# Shaping a minibinder against a DOMON-like protein

The starting design is a 63-residue minibinder, set against a DOMON-like domain-containing protein from Sphingomonadales. All structures and outcomes here are computed, so they describe modelled binding, with nothing measured.

Target sequence: MHALVAHPDTPAKAVESVGVQLARGGPRELWLEFHVRSSGALLLPEEKAPVRAGGLWQTTCFELFVQPEGAEQYWELNFSPSFEWAAYRFDRYREGMRALPFRDPEIWISSADKHFFLSIEALPELPASNLRLGASAVIEENDGTKSFWALGHPPGKPDFHHKDCFALQLPAAELS

Starting binder: PSREALEALVAALRAEGYRNLEVRVPDDYDPTSRATVFLENGIAAVLFPDGTVKLYELRRARR

The predicted pose of the binder on its target:
């Protein structure tokens, strides 16, 4: 389990931990699962049709950043408990943003007791190369507290696009 | 949890009659890892680091 850390400027109230686990399911495929443990209720967006949408980060939302090793370009993938999602490509840090052609991710959620998790059984279409990954979450709690979680944080305000957040390495699949 | 605990869970689920188990473990499996076993009926069995198993109903978008 890779632990995400709340940004020091946005402390959580009842959220005790946020974590992510992942594995290649195939050369270009990823099992991805976020886990939240909280003593209080999370504010979850209303469930909707599983379509591409913008602005998902404005409430509880899980994100994966994908950058081929040595490249400046990267992807931002957003997954909502509403089942809405987004995929963007950037040419470099916050520049050249455009919609990334991407197949619908199949999002599964579960919330019971003090646990919430969001699972993507087979996230398709990843680059087969060595990758740097950023895992992050925006968590909104029922009392209006909003916290920003990432593998690491740069100095200053929360910035999930910063390379300090891309702290996971995913080796290329089947290079032999 | 140990690989033995995971294997025991899978064996127990198969003995209960589940035929299409999908086991997910992280590539860098360690003592803090969780194992998720997807069952046929929209349920996941999650094996936690302390060896406990919890069942979760999974929800996805309806179409």
């Amino acid at each position: 389990m890779h632990a995400l850390v709340a940004h020091p400027d946005t402390p959580a109230k009842a959220v005790e931990s946020v974590g992510v686990q992942l594995a290649r399911g195939g050369p270009r495929e990823l099992w991805l699962e976020f886990h939240v443990r909280s003593s209080g209720a999370l504010l979850l967006p209303e469930e909707k049709a599983p379509v591409r949408a913008g602005g998902l980060w404005q409430t509880t939302c899980f994100e994966l950043f994908v950058q081929p090793e040595g490249a400046e370009q990267y992807w931002e993938l957003n997954f909502s408990p509403s089942f809405e999602w987004a995929a963007y490509r950037f040419d470099r840090y916050r520049e050249g943003m455009r919609a990334l052609p991407f197949r619908d991710p199949e999002i599964w959620i579960s919330s019971a007791d003090k646990h919430f998790f969001l699972s993507i059984e087979a996230l398709p279409e990843l680059p087969a190369s060595n990758l740097r990954l950023g895992a992050s979450a925006v968590i909104e709690e029922n009392d209006g507290t909003k916290s920003f979680w990432a593998l690491g944080h740069p100095p200053g305000k929360p910035d999930f696009h910063h390379k300090d957040c891309f702290a996971l390495q995913l080796p290329a699949a089947e290079l032999s | 949890p140990s690989r033995e605990a995971l294997e025991a869970l899978v064996a127990a689920l198969r003995a209960e009659g589940y035929r299409n188990l999908e086991v997910r473990v992280p590539d860098d499996y360690d003592p803090t890892s969780r194992a998720t076993v997807f069952l046929e009926n929209g349920i996941a069995a999650v094996l936690f680091p302390d060896g406990t198993v919890k069942l979760y109903e999974l929800r996805r978008a309806r179409r």

The binder lays its strands and loops across the target's strands. On one side, binder D27 makes a backbone hydrogen bond with target L22, while binder R34 rests against target M1 and H35. On the other, binder Y56 and L58 cover target F117, and binder R59 and R60 form salt bridges with target E47 and E106.

Each round makes one or more replacements in the reference, the best design up to that point.

## Round 1

What does E22Y do in the binder's first strand?

Predicted binding is greatly reduced. Binder E22 sits near the like charge of target E121, so removing its charge might seem helpful. With tyrosine, however, the binder finds no reliable placement, and there are no contacts to show why.

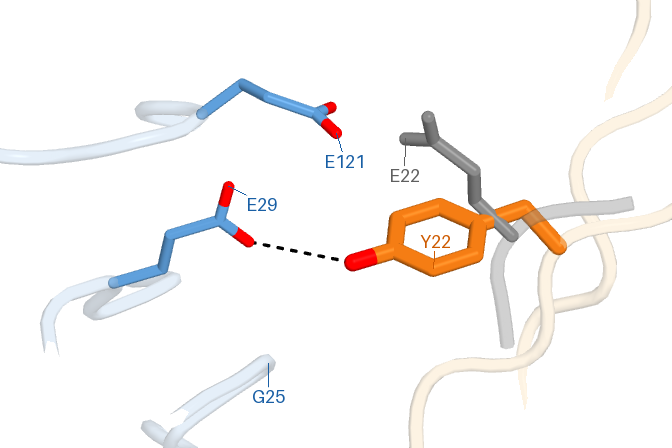
E22Y near target G25, E29 and E121, with the old side chain gray, the new one orange and target residues blue. Here and below, any dashes link polar atoms that lie close in one sampled model; some don't hold up in repeat predictions, and the text doesn't count them.

## Round 2

How does the loop replacement D27L fare?

It leaves predicted binding essentially unchanged. Aspartate packs on target A23 and hydrogen bonds to the backbone of target R24. Leucine instead packs on target L22, R24 and L30, keeping the backbone bond to L22. Binder D28 and T36 lose hydrogen bonds, so gains and losses may cancel. The reference stays.

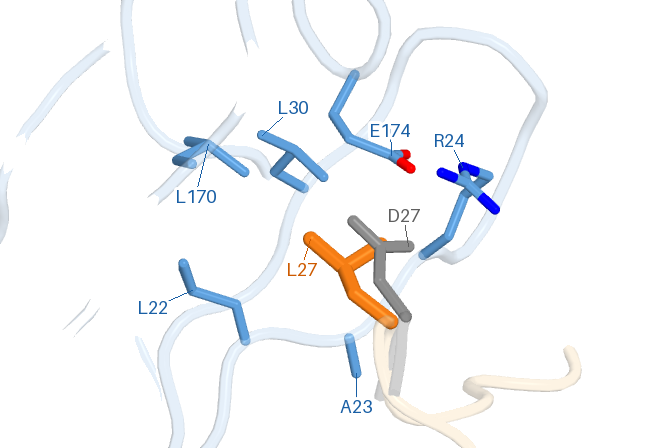
D27L with target L22, A23, R24 and L30.

## Round 3

What follows from L58F+R60F in the binder's last loop?

Predicted binding is sharply reduced, and no dependable complex emerges. In the reference, both residues lie against target W108; L58 also meets target F117, and R60 pairs with target E106. Phenylalanine cannot form that salt bridge, and the rings may crowd each other, but neither replacement can be blamed individually.

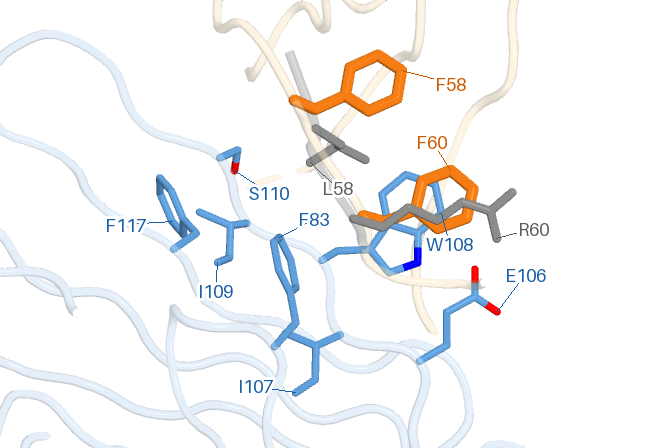
L58F+R60F with target E106, W108 and F117.

## Round 4

How does the interface respond to R34F?

Predicted binding is improved, and this design becomes the reference. In this binder loop, phenylalanine gives up arginine's hydrogen bond to target H35 but keeps the packing on target M1 and H35 and the backbone bond to target Q21. Binder V46 and Y56 also pick up contacts with target F117 and H115, respectively. A flat, uncharged ring probably suits this methionine and histidine surface better than a flexible cation.

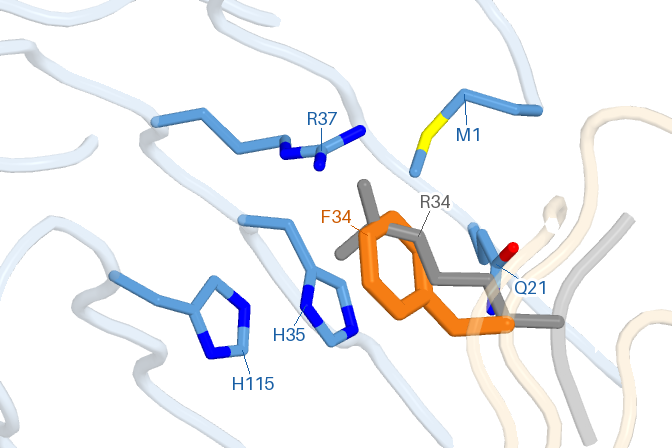
R34F with target M1, Q21, H35 and H115.

## Round 5

What is the effect of D27A?

It reduces predicted binding. Alanine retains the backbone bond to target L22 and the contact with target A23, but cannot hydrogen bond to the backbone of target R24 as aspartate does. Unlike leucine, it adds no packing in exchange, which may explain the difference.

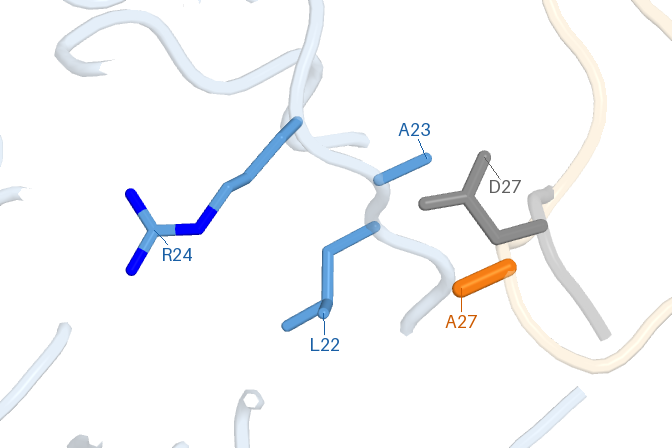
D27A with target L22, A23 and R24.

## Round 6

What happens with S33L+A61Y?

The pair greatly reduces predicted binding and leaves the binder's position uncertain. Both are loop sites: binder S33 only grazes target M1 and Q21, while binder A61 fits against target P50 and F83. Either might lack room for a larger side chain, but their effects cannot be separated.

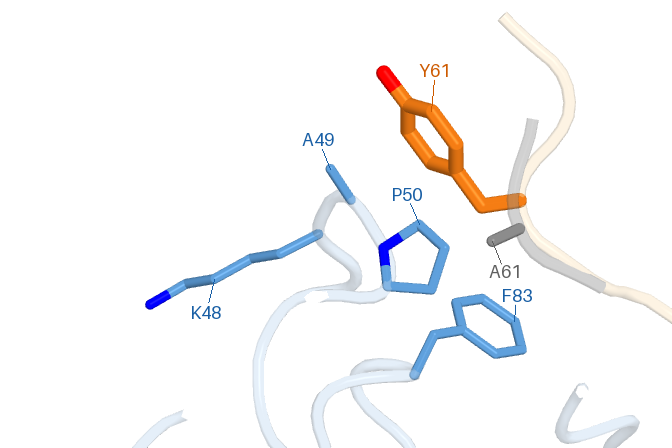
A61Y with target K48, A49, P50 and F83.

## Round 7

Where does L58S leave the design?

Predicted binding is about the same, so the reference stands. Leucine packs on target W108 and F117. Serine keeps the W108 contact and hydrogen bonds to target S110, while binder F34 and F48 come into contact with F117. These neighbours may make up for the missing leucine.

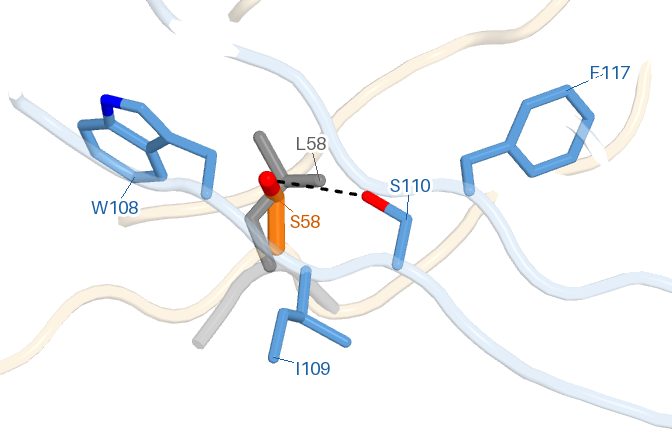
L58S with target W108, S110 and F117.

## Round 8

What does R59H change?

Predicted binding barely moves, and arginine is retained. Histidine loses the salt bridge to target E47 but preserves the backbone hydrogen bond with target I109. The salt bridge therefore seems dispensable, perhaps because water competes well for such charges.

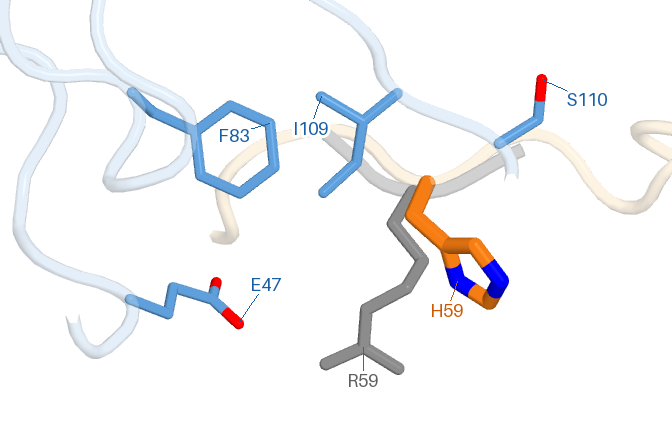
R59H with target E47 and I109.

## Round 9

How does D27L+L55Y compare with the reference?

Together they improve predicted binding, and both are carried forward. Binder L27 again trades aspartate's hydrogen bond for packing on target L22, R24 and L30. Nearby, binder V25 gains a backbone bond with target R24, and binder D30 bonds to the backbone of target M1.

Binder position 55, in the fourth strand, makes no lasting target contact as either residue. D27L alone was neutral, but that was before R34F, so the credit cannot be assigned to either replacement.

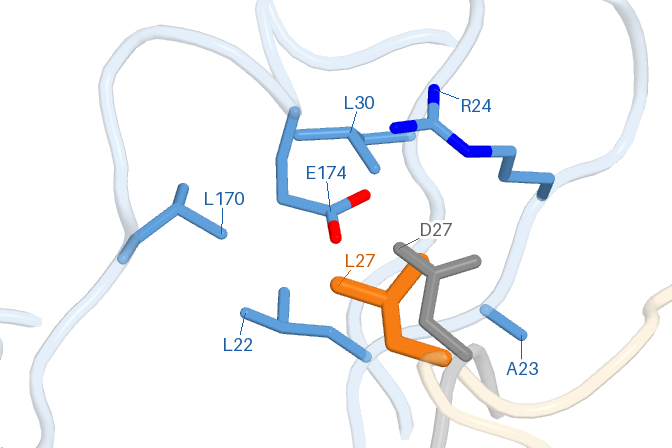
D27L with target L22, R24, L30 and L170.

## Round 10

What comes of V23E+F38W, in the binder's first and second strands?

Predicted binding is much reduced. Binder position 23 only brushes the target around R24 and G25, before and after. Binder W38 keeps phenylalanine's packing on target W31 and W108 and also reaches target S119. Meanwhile, the bonds from binder V25 to target R24 and from binder D30 and T32 to target M1 disappear. The new charge, the larger ring or both may shift the binder.

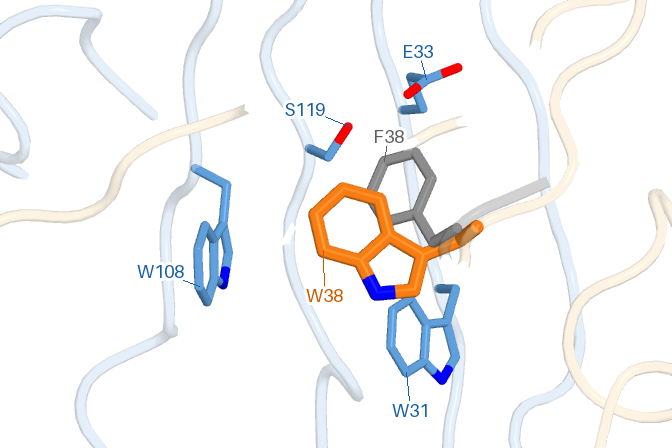
F38W with target W31, E33, W108 and S119, with the old binder superimposed on the new pose.

## Round 11

What does the model make of L27F?

It predicts greatly reduced binding. The ring keeps leucine's contacts and adds target A23 and L170, yet binder V25, D30 and T32 lose their hydrogen bonds to the target backbone. A bulkier side chain plausibly wins local packing at the cost of the surrounding loop's fit.

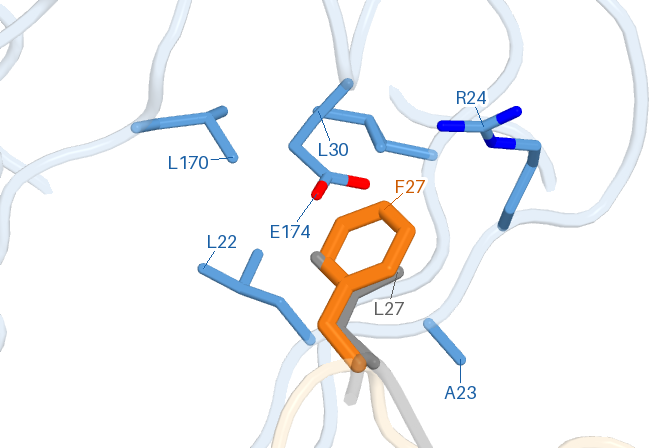
L27F with target L22, A23, R24, L30 and L170.

## Round 12

How does E22Q turn out?

Predicted binding is effectively unchanged, and glutamate stays. Neither residue holds a consistent contact with the target in this background. The charge seems unimportant, so the earlier result with tyrosine may reflect its bulk or shape.

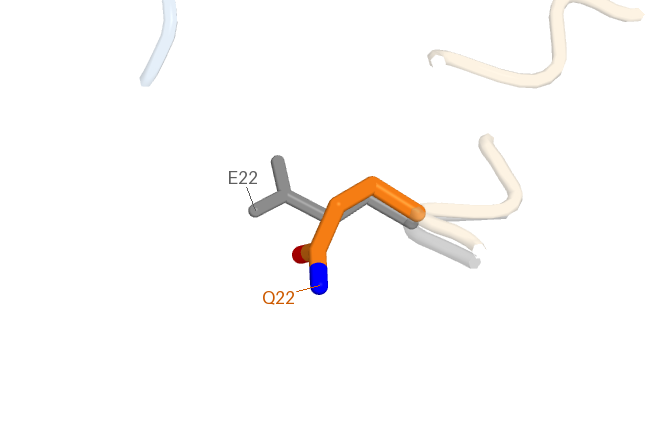
E22Q, with no target residue close enough to be drawn.

## Round 13

What difference does L27I make?

Predicted binding is reduced. Isoleucine keeps the backbone bond to target L22 and still packs on target L22 and R24, but leaves target L30 and touches target E174. Its branch lies closer to the backbone than leucine's, suggesting that shape matters here as well as hydrophobicity.

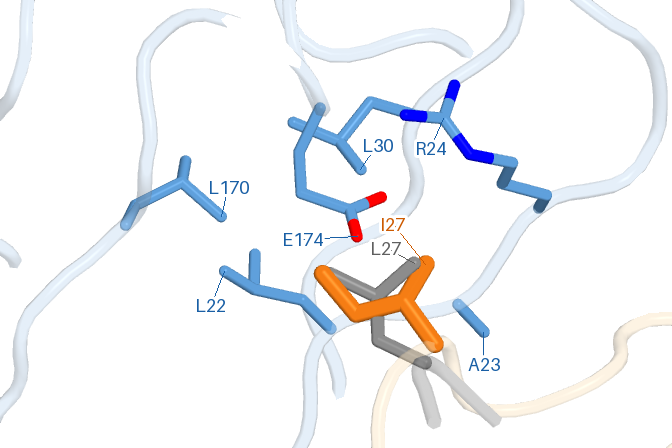
L27I with target L22, R24, L30 and E174.

## Round 14

What follows from R24M in the binder's first strand?

This replacement reduces predicted binding. Methionine packs on target W31 as arginine does, and also touches target G25. Arginine's positive charge may interact favorably with the tryptophan ring or nearby acidic residues, though the contacts do not settle the cause.

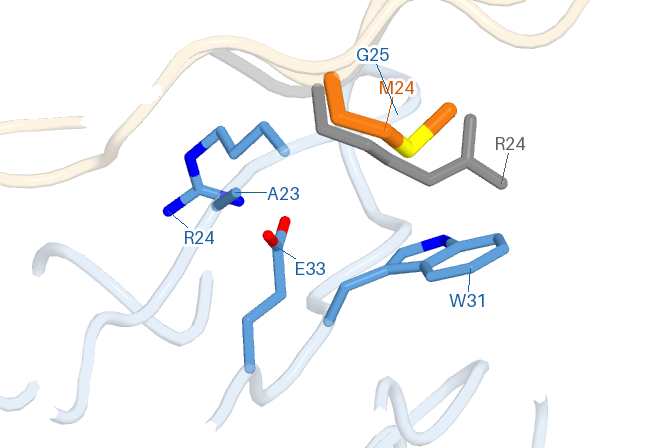
R24M with target G25, W31 and E33.

## Round 15

How does the binder fare with L27Y+F34R?

The combination strongly reduces predicted binding. Binder Y27 touches target L170 but leaves target L30. Binder R34 recovers its hydrogen bond to target H35 and swaps packing on target H115 for F117. The result agrees with earlier rounds, where a ring was unfavorable at 27 and favorable at 34, but each replacement's share is unknown.

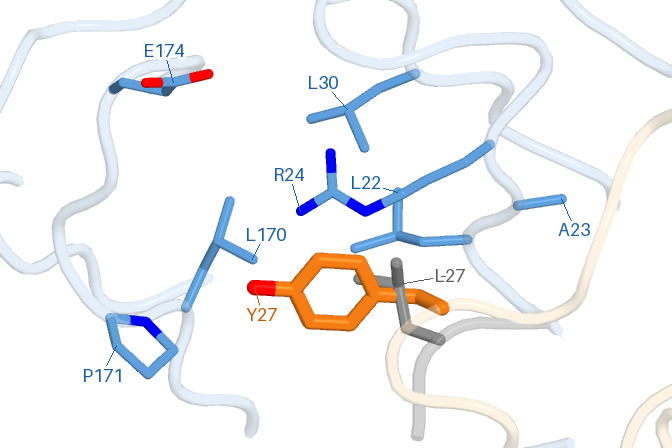
L27Y with target L22, R24, L30 and L170.

## Round 16

What does Y56S do in the binder's fourth strand?

It improves predicted binding, giving a new reference. Tyrosine packs on target A112, H115 and F117 and hydrogen bonds to H115. Serine gives all this up and bonds to target S110, while binder F38 gains contact with target F117 and binder F34 with target R37. The smaller side chain may let the two surfaces settle together more closely.

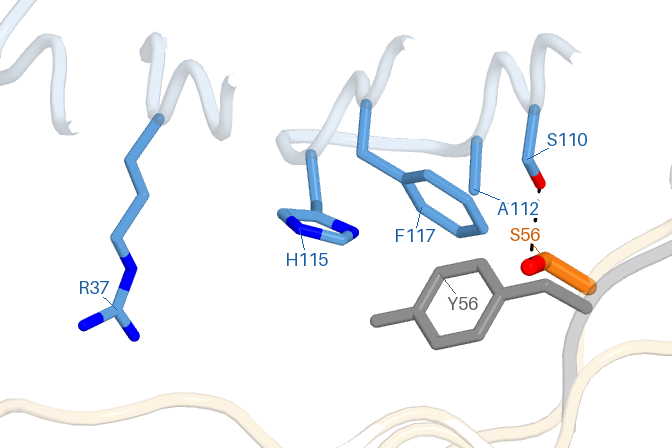
Y56S with target S110, A112, H115 and F117.

## Round 17

What is the result of T32D+A61S?

Predicted binding is heavily reduced. Binder S61 keeps alanine's packing on target P50 and F83 and adds hydrogen bonding to the backbone of target I107. Binder D32, however, loses threonine's bond to the backbone of target M1, and binder F34 moves off target R37 and H115. Disturbing that loop may outweigh the new bonds, although neither replacement is tested alone.

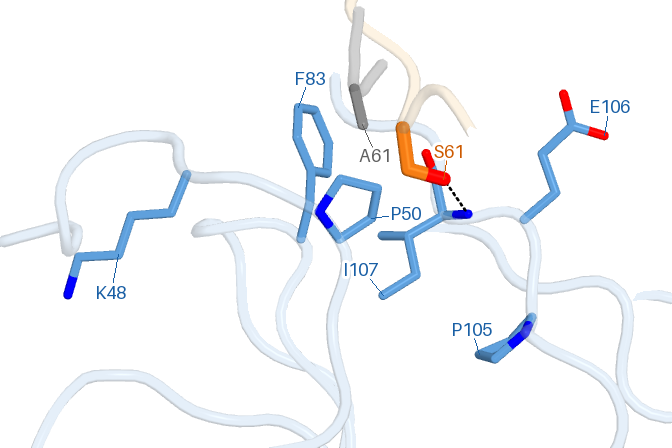
A61S with target P50, F83 and I107.

## Round 18

How does E57D affect the complex?

Predicted binding is reduced. In the binder's fourth strand, E57 hydrogen bonds through its backbone to target S110, whereas aspartate merely skims target I109, S110 and S111. Binder F34 also shifts. The charge is the same, so aspartate's shorter reach or lower preference for strands may be responsible.

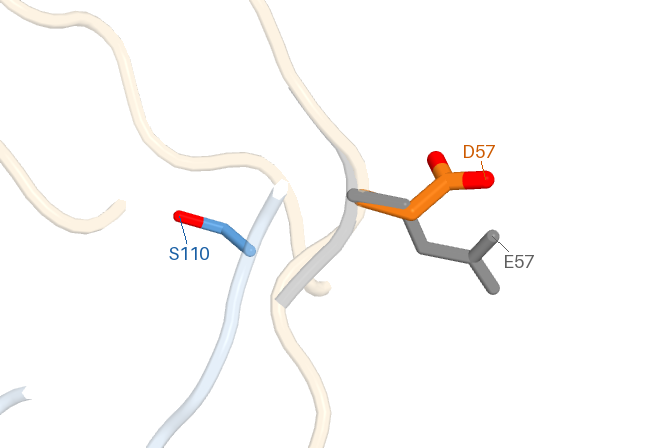
E57D with target S110.

## The final design

The best design overall comes from round 16 and carries D27L+R34F+L55Y+Y56S. Its predicted binding is greatly improved over the start, and its interface is modelled with confidence.

Final binder: PSREALEALVAALRAEGYRNLEVRVPLDYDPTSFATVFLENGIAAVLFPDGTVKYSELRRARR

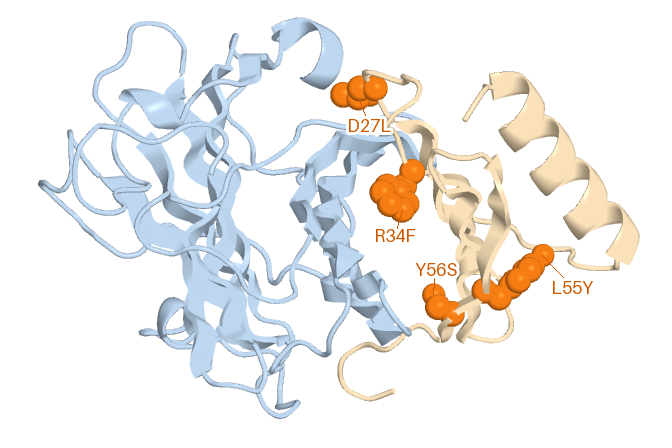
The final complex, with the target pale blue, the binder pale orange and side chains that differ from the start as orange spheres.

## What this target wants

The predictions favor a binder held by backbone hydrogen bonds at both sides of the interface: binder V25 and L27 to target R24 and L22, and binder E57 and R59 to target S110 and I109. Between them, binder F38 covers target W31, W108 and F117, and the loop containing binder T32 holds target M1.

Among the side chains tried, the predictions favor phenylalanine at binder position 34, against target M1 and H35, and a small serine at 56, beside target S110. Leucine suits 27, where it reaches target L30, and is retained along with Y55, whose own contribution is unresolved. Arginine is preferred to methionine at 24, and glutamate to aspartate at 57. There is some latitude for glutamine at 22, serine at 58 and histidine at 59.

The predictions argue against tyrosine at 22 and against alanine, isoleucine or an aromatic ring at 27. Paired replacements also suggest caution at 23, 32, 33, 38, 60 and 61, without singling out any one position. Extra local contacts are a poor guide here when they come at the expense of hydrogen bonds to the target's backbone.